# A nanobody against a PASTA domain protein

A histidine sits on a helix amid hydrophobic and acidic side chains, with a strand alongside. This site belongs to the target, a beta-lactam-binding protein with a PASTA domain from Actinomycetospora.

Target sequence: MSEDTATTSSRPAARVPELTGVPVSEAHDRALDAGLLAVPENAFHTAAGRAHVGRQDPEPGTSVETGSIVRIWISSD

Starting nanobody: QVQLVESGGGLVQAGGSLRLSCAASGFTSSKRAIYWYRQAPGKEREWVAAIVTDNGAAEYADSVKGRFTISRDNAKNTVYLQMNSLKPEDTAVYYCYVYVGGSYWGQGTQVTVSA

Computed backbone of the complex, before any changes:
């Protein structure tokens, strides 16, 4: 049996948007519009305009609480 | 112009506490988040905590949950990181970070936790 993870959530649900393939600036905007926060796991990357999200966690469509974090990994290329 | 200034770092014994401050200016805090990151010697910078400026919702990295608390004072446009039960592995330079049309970092504040 998995851990007790479905306990006392009282916040409204939000859906994780598609951020993969999106420029970092747009990814932050999309997350905020969905009521979520994008958290750059490799935030030292500063190549504005050329950097995009290479991976995200949770996956798009996942139901989470409003205010939750979406982890993004920035890829240059 | 966006500026972030960290303060409150220092030397502390394991088990001790410190409170870091991040004074922010040059942007409207509405619909934004302010993040804490840290970088230990020889390691990549890693995320520690974040707070949503509008509603105060906070999230933490697993390694600090239950020990660190992020909070804000919107009147002062300042974010705090209360660090309790500090461990030597928390030793790092702590940076605040904001994304406002671009990435902005503070200069960092050193936290050293001795055994």
């Amino acid at each position: 049996m998995s851990e007790d993870t479905a306990t006392t959530s009282s916040r409204p649900a939000a859906r994780v948007p598609e951020l993969t393939g999106v420029p970092v600036s747009e990814a932050h905007d999309r997350a905020l519009d969905a009521g979520l926060l994008a958290v750059p796991e490799n935030a030292f990357h500063t190549a504005a305009g050329r950097a995009h999200v290479g991976r995200q966690d949770p996956e798009p469509g996942t139901s989470v609480e409003t205010g939750s974090i979406v982890r993004i990994w920035i890829s240059s290329d | 112009q966006v500026q972030l200034v960290e303060s409150g770092g220092g030397l502390v014994q394991a088990g001790g506490s410190l409170r870091l401050s991040c004074a922010a200016s040059g942007f409207t805090s509405s619909k934004r988040a302010i993040y804490w990151y840290r970088q230990a010697p020889g390691k990549e910078r890693e995320w520690v905590a974040a707070i949503v400026t509008d509603n105060g919702a906070a999230e933490y990295a697993d390694s600090v949950k239950g020990r660190f608390t992020i909070s804000r004072d919107n009147a002062k446009n300042t974010v705090y990181l209360q660090m309790n039960s500090l461990k030597p592995e928390d030793t790092a330079v702590y940076y605040c970070y904001v994304y406002v049309g671009g990435s902005y970092w503070g200069q960092g504040t050193q936290v050293t936790v001795s055994a």

All structures here are computed, and changes in binding are a model's assessment of each interface, not measurements. Numbering runs sequentially along each chain. Each round makes substitutions in the incumbent, the best binder so far, and they carry forward only if the variant replaces it.

## CDR2 and the residues facing the helix and strand

Problem 1. Binder Ala57, in CDR2, has no steady contact with the target. Does A57G weaken predicted binding?

Solution. No, predicted binding is about the same, and the incumbent stays. Gly57 makes no steady contact either, so the methyl group seems dispensable. Elsewhere, binder Tyr35 gains packing against target Ala38.

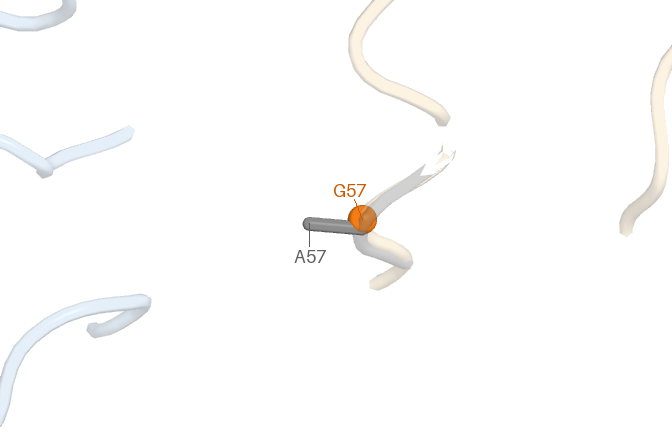
A57G, with the old binder overlaid on the new pose and no target residue near enough to draw; close-ups show old side chains gray, new ones orange and target residues blue. Throughout, dashed lines are the polar contacts of just the one model drawn; only those that persist from model to model count as bonds in the text.

Problem 2. In CDR3, Tyr97 grazes target Pro40, while Tyr99 rests against target Val24, Ser25 and His28. How does Y97A with Y99K look for binding?

Solution. Poor: predicted binding deteriorates. The variant cannot be placed confidently, so its contacts are unknown. Losing aromatic surface may be the cause, but neither substitution is isolated.

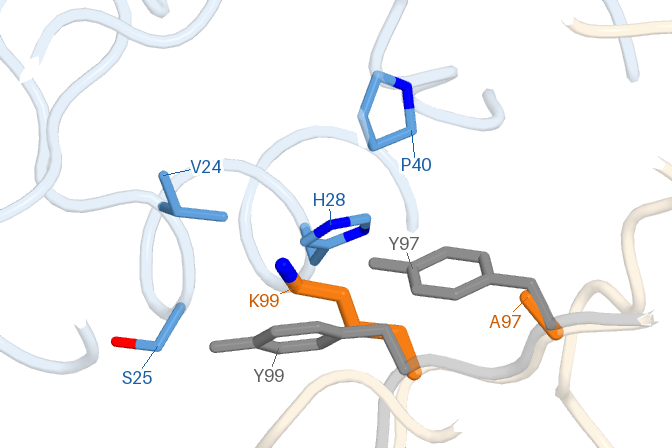
Y97A and Y99K overlaid on the earlier pose, with target Val24, Ser25, His28 and Pro40.

Problem 3. Ala33, in CDR1, just reaches target Leu37. How does the A33I variant compare with the incumbent in affinity?

Solution. It is predicted to match the incumbent closely and is not kept. Ile33 meets target His28, Leu32 and Leu37, so a larger side chain appears to fit without adding much.

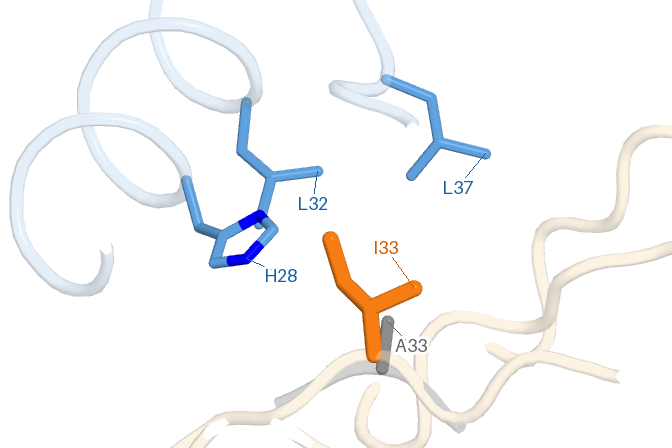
A33I, with the old binder overlaid on the new pose, beside target His28, Leu32 and Leu37.

Problem 4. Tyr35, in CDR1, hydrogen-bonds to the target's Ala38 backbone and lies against its Val39. Ser103, in CDR3, brushes target His45. How does Y35V with S103T alter recognition?

Solution. Modelled recognition is essentially unchanged. Neither new residue holds a steady contact, and the contacts do not explain why losing the tyrosine is tolerated.

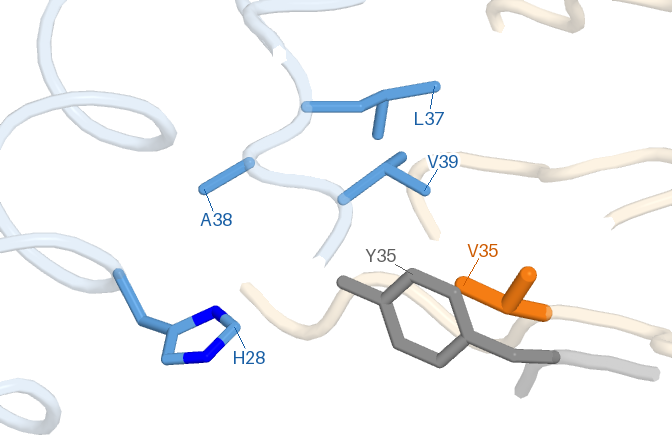
Y35V beside target His28, Leu37, Ala38 and Val39.

Problem 5. Binder Tyr35 still meets target Ala38 and Val39, and binder Tyr97 skims target Pro40. Does Y35D with Y97P gain or lose affinity?

Solution. It loses a great deal of predicted affinity, and no reliable pose emerges. Aspartate may bury an unpaired charge, and proline may distort the nanobody's backbone; either could be responsible.

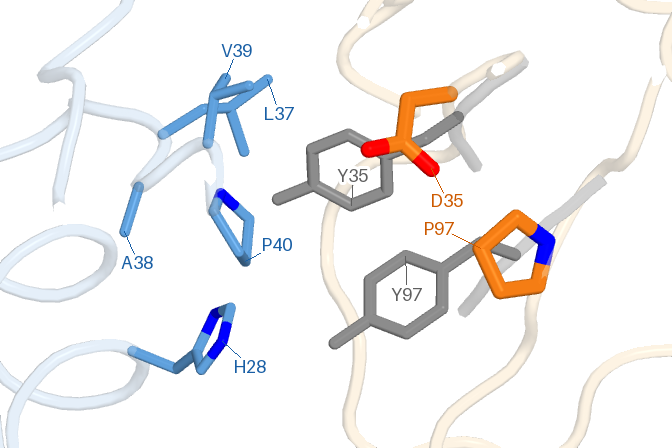
Y35D and Y97P overlaid on the earlier pose, with target His28 and Leu37 through Pro40.

## The Gly67 loop and the helix face

Problem 6. Glu59, in CDR2, leans on target Ile69. What is the binding outcome of E59Q?

Solution. Predicted binding improves, and this variant becomes the incumbent. Gln59 keeps the Ile69 contact, reaches target Leu37 and hydrogen-bonds to the backbone of target Gly67. A neutral amide probably suits these hydrophobic neighbours better, and it can donate a hydrogen bond where a carboxylate cannot.

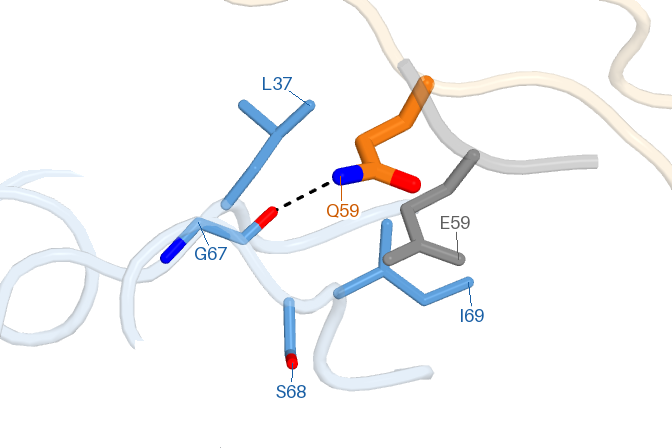
E59Q with target Leu37, Gly67, Ser68 and Ile69.

Problem 7. Arg32, in CDR1, grazes target Asp29, and binder Gln59 engages target Leu37, Gly67 and Ile69. Does R32N with Q59E make a weaker binder?

Solution. Yes, the prediction is far weaker. Asn32 has no steady contact, and Glu59 retains only Leu37. Reversing the previous round's substitution likely contributes, though R32N may add to the cost.

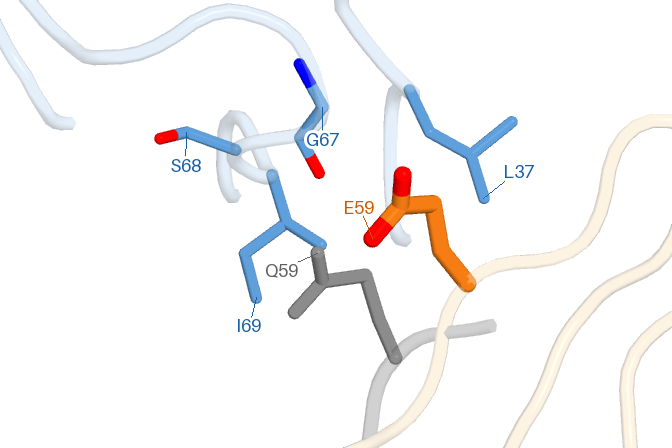
Q59E with target Leu37, Gly67, Ser68 and Ile69.

Problem 8. Binder Ala57 lacks a steady partner, and binder Tyr99 now rests on target Val24 and Ser25. How does A57I with Y99H look?

Solution. Promising: predicted binding improves, and both substitutions carry forward. Ile57 reaches target Gly67. His99 keeps the tyrosine's contacts, adds target His28 and hydrogen-bonds to Ser25's side chain and backbone. These gains apparently outweigh a lost hydrogen bond between binder Ser103 and target Thr46, but the credit cannot be divided.

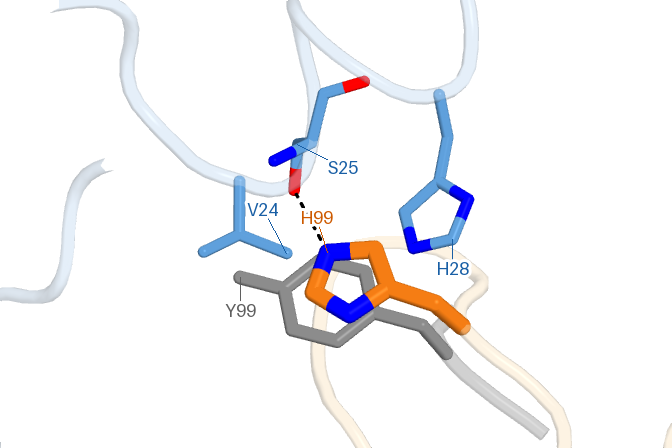
Y99H beside target Val24, Ser25 and His28.

## The rim of the interface

Problem 9. Lys31, in CDR1, forms a salt bridge with target Asp33, and binder Ser103 brushes target Thr46. How does K31T with S103R compare with the incumbent?

Solution. Predicted affinity is much the same. Thr31 loses the bridge, but binder Arg32 takes it over and meets target Leu32. Arg103 lies against target Thr46 and hydrogen-bonds to the target backbone there and at Ala43. Gains and losses may cancel.

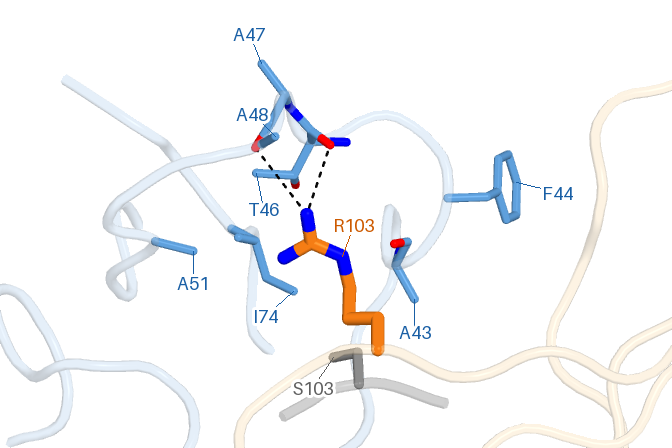
S103R with nearby target residues, including Ala43, Phe44 and Thr46.

Problem 10. In CDR3, Gly101 just reaches target Ser25, and Tyr104 has no steady contact. How does G101M with Y104W alter recognition?

Solution. Computed recognition hardly moves. Met101 still only skims Ser25 and Trp104 finds no partner, so the extra bulk probably lies outside the interface.

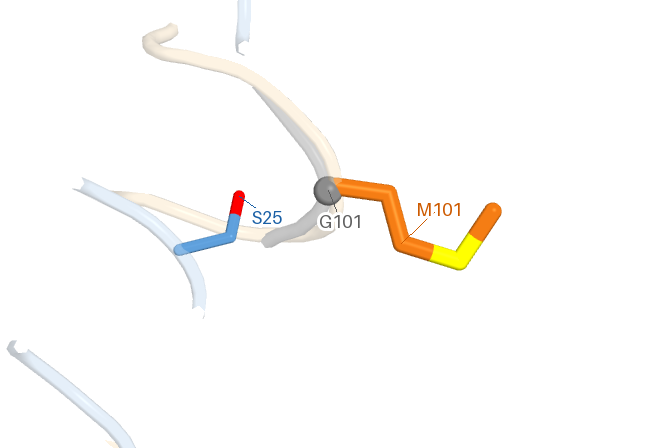
G101M beside target Ser25.

Problem 11. Binder Tyr104 remains without a steady partner. Does Y104F gain or lose affinity?

Solution. Neither; predicted affinity is conserved. Phe104 is equally unengaged, which suggests that the choice of aromatic ring matters little here.

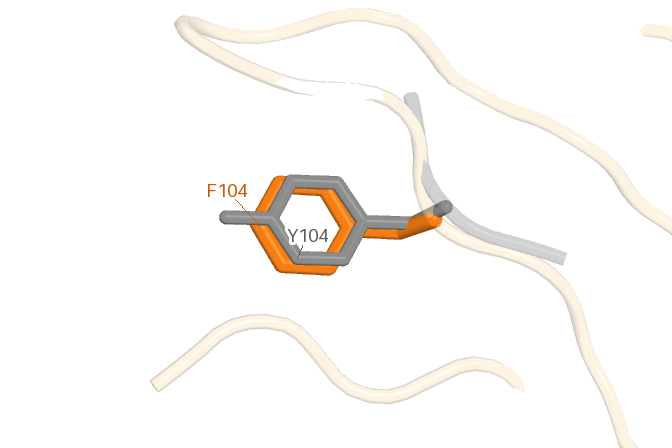
Y104F, with no target residue close enough to draw.

Problem 12. Binder Ile57 sits against target Gly67, and binder Gly101 grazes target Ser25. What is the outcome of I57D with G101V?

Solution. Predicted binding is impaired. Asp57 loses the loop contact, while Val101 still grazes Ser25. A carboxylate may be unwelcome near the loop's backbone carbonyls, or valine may restrict CDR3 where glycine lets it bend.

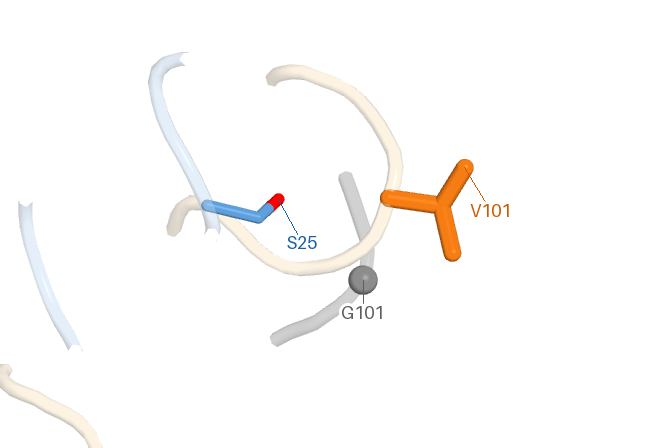
G101V beside target Ser25.

## Along the target helix

Problem 13. Binder Tyr97 now rests on target Pro40, and binder Gly101 lightly touches target Ser25. Does Y97N with G101V weaken binding?

Solution. Yes, binding is predicted to be weaker. Neither new residue holds a contact, and binder His99 gives up packing and a side-chain hydrogen bond with Ser25 while bonding to target His28. The missing ring is a plausible cause, but G101V also appears in the previous round's loss.

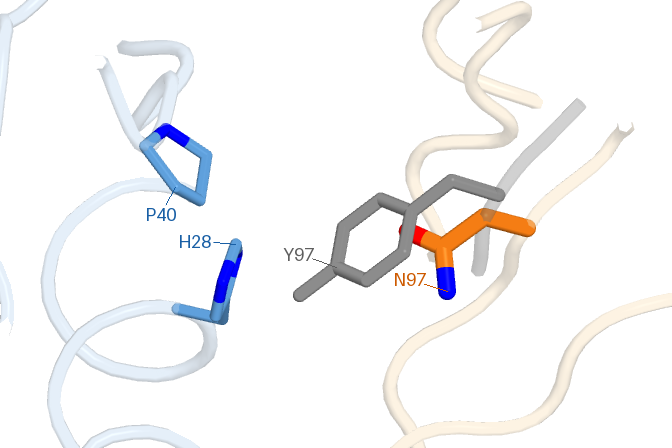
Y97N with target His28 and Pro40.

Problem 14. Binder Tyr35 now hydrogen-bonds to the target's His28 and Ala38 backbone, nestling among its His28, Leu37, Val39 and Pro40. Binder Ser103 skims target Thr46. How does Y35W with S103A look?

Solution. Very poor: predicted binding deteriorates sharply. Trp35 loses the His28 hydrogen bond and the Val39 contact, and Ala103 has no steady partner. Since valine is tolerated at position 35 in round 4, tryptophan's bulk may matter more than the lost contacts, although that incumbent differs and S103A could contribute.

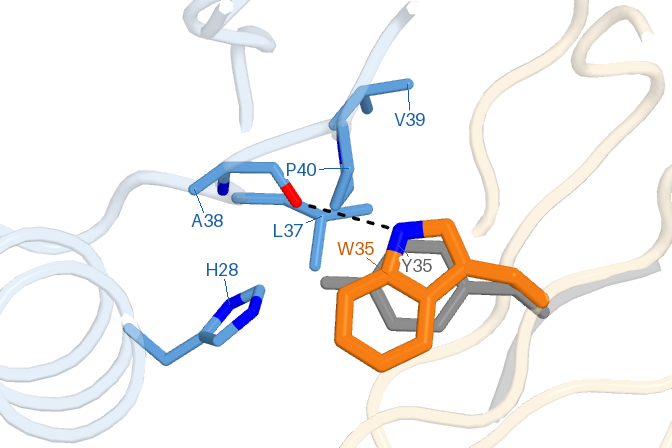
Y35W among target His28, Leu37, Ala38, Val39 and Pro40.

Problem 15. Binder Lys31 pairs its charge with target Asp33. How does K31H compare with the incumbent in affinity?

Solution. The predictions match closely. His31 trades the salt bridge for packing against target Leu32. The bridge may be worth little, as is common for charges exposed to water.

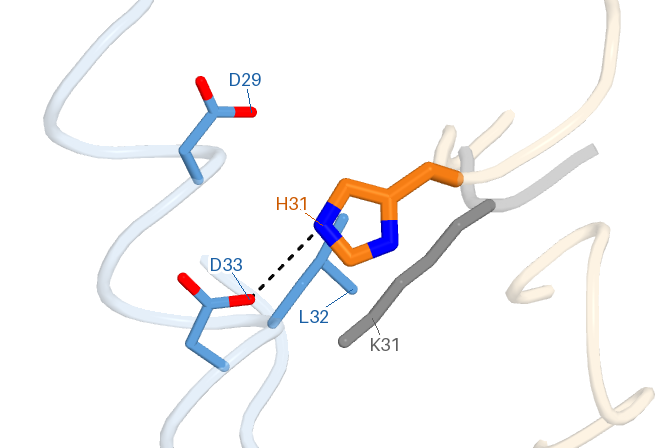
K31H near target Asp29, Leu32 and Asp33.

Problem 16. Binder Gly101 and Ser103 make only glancing contact with target Ser25 and Thr46, respectively. How does G101K with S103V alter recognition?

Solution. Modelled recognition improves, and both substitutions join the incumbent. Lys101 hydrogen-bonds through its own backbone to Ser25, and Val103 settles against target Val24. Binder Tyr97 gains packing and a hydrogen bond with target His28, and binder Ala50 meets target Leu37.

In exchange, binder Tyr35 leaves target Pro40, and binder His99 loses Val24 and its bond to Ser25's side chain. The benefit may come from CDR3 resettling along the helix, with neither substitution isolated as the cause.

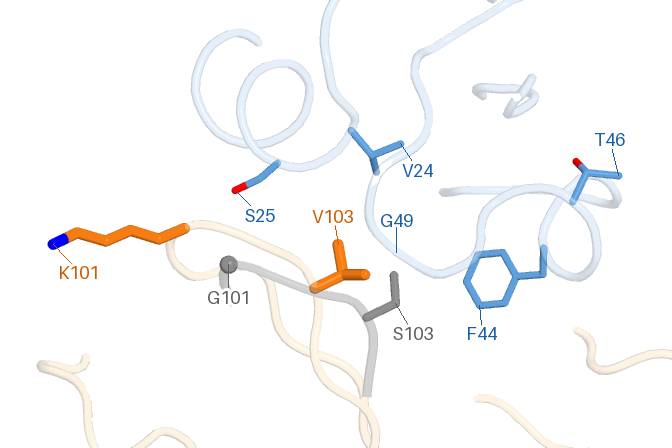
G101K and S103V with target Val24, Ser25, Phe44, Thr46 and Gly49.

Problem 17. Binder Tyr97 hydrogen-bonds to target His28 and lies against both it and target Pro40. Does Y97F gain or lose affinity?

Solution. It loses predicted affinity heavily. Phe97 keeps only Pro40, and binder Lys101 loses its bond to target Ser25, although binder His99 gains packing on target Val24 and Ser25. Only a hydroxyl is removed, so its bond to His28 probably holds this arrangement of CDR3 in place.

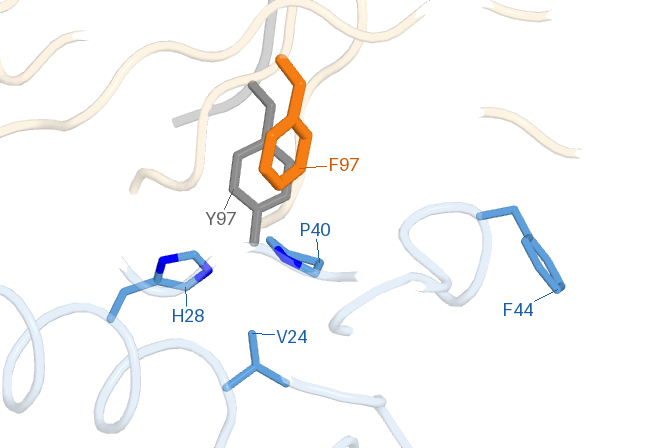
Y97F with target Val24, His28, Pro40 and Phe44.

Problem 18. Binder Arg32 brushes target Asp29 and Leu32, and Val52, in CDR2, leans on that same leucine. What is the outcome of R32V with V52E?

Solution. Predicted binding is about unchanged. Val32 grazes target Leu32 and Glu52 still rests on it, perhaps through its methylene groups. Binder Ala50 loses target Leu37, and binder Lys101 loses its bond to target Ser25, suggesting that neither contact is essential.

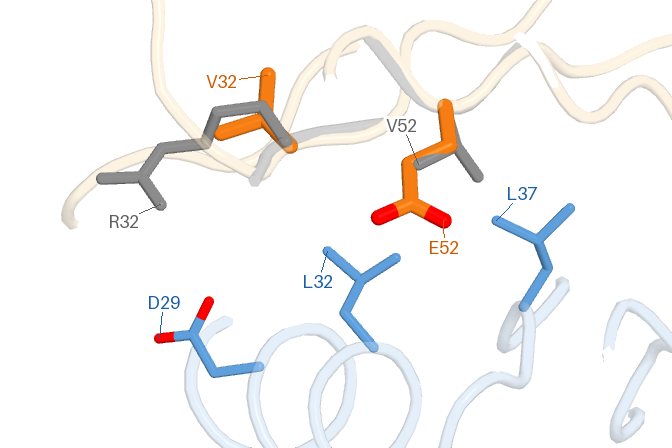
R32V and V52E near target Asp29, Leu32 and Leu37.

Problem 19. Binder Ile57 touches target Gly67, while binder Tyr97 engages target His28 and Pro40. Does I57L with Y97I make a weaker binder?

Solution. Yes, predicted binding is far weaker. Leu57 preserves the Gly67 contact, but Ile97 merely skims target Ala43. Binder Tyr35 and His99 move onto Pro40, His99 also meets target Val24, and binder Ala50 and Lys101 lose the same contacts as in round 18. Given the Y97F result, losing the tyrosine is the likelier cause.

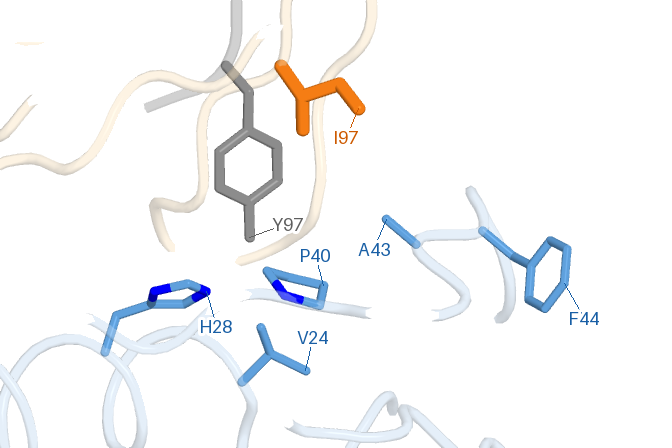
Y97I with target Val24, His28, Pro40, Ala43 and Phe44.

## The whole interface

The best design comes from round 16 and carries A57I, E59Q, Y99H, G101K and S103V. It is predicted to bind far better than the starting nanobody, and its interface is modelled with confidence.

Final sequence: QVQLVESGGGLVQAGGSLRLSCAASGFTSSKRAIYWYRQAPGKEREWVAAIVTDNGIAQYADSVKGRFTISRDNAKNTVYLQMNSLKPEDTAVYYCYVHVKGVYWGQGTQVTVSA

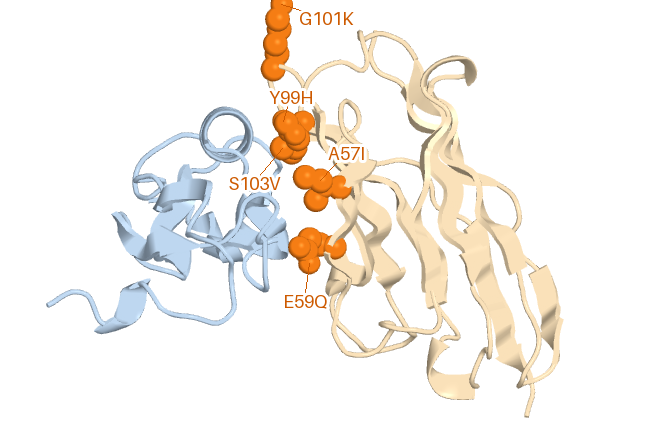
The final complex, with the target pale blue, the binder pale orange and side chains that differ from the start as orange spheres.

The predictions favor an interface centred on target His28, with hydrogen bonds from binder Tyr97 and Tyr35; the evidence is clearest for the Tyr97 hydroxyl. Along the strand, binder Tyr35 and Tyr37 bond to the target backbone at Ala38 and Pro40, while binder Trp47 covers target Val39 and Ile69. Tyr37 and Trp47 are never varied, so their importance is untested.

At the target's Gly67 loop, the predictions favor a neutral amide at binder position 59. They also favor two pairs whose members are not tested separately: hydrophobic Ile57 with the polar ring of His99, and Lys101 with a small hydrophobic Val103 against target Val24. Binder positions 31, 33, 52 and 104 tolerate the substitutions tried, without predicted gain.

The clearest things to avoid are replacing Tyr97 and returning position 59 to glutamate. On the weaker evidence of paired substitutions, the predictions also disfavor aspartate or tryptophan at 35, aspartate at 57 and valine at 101.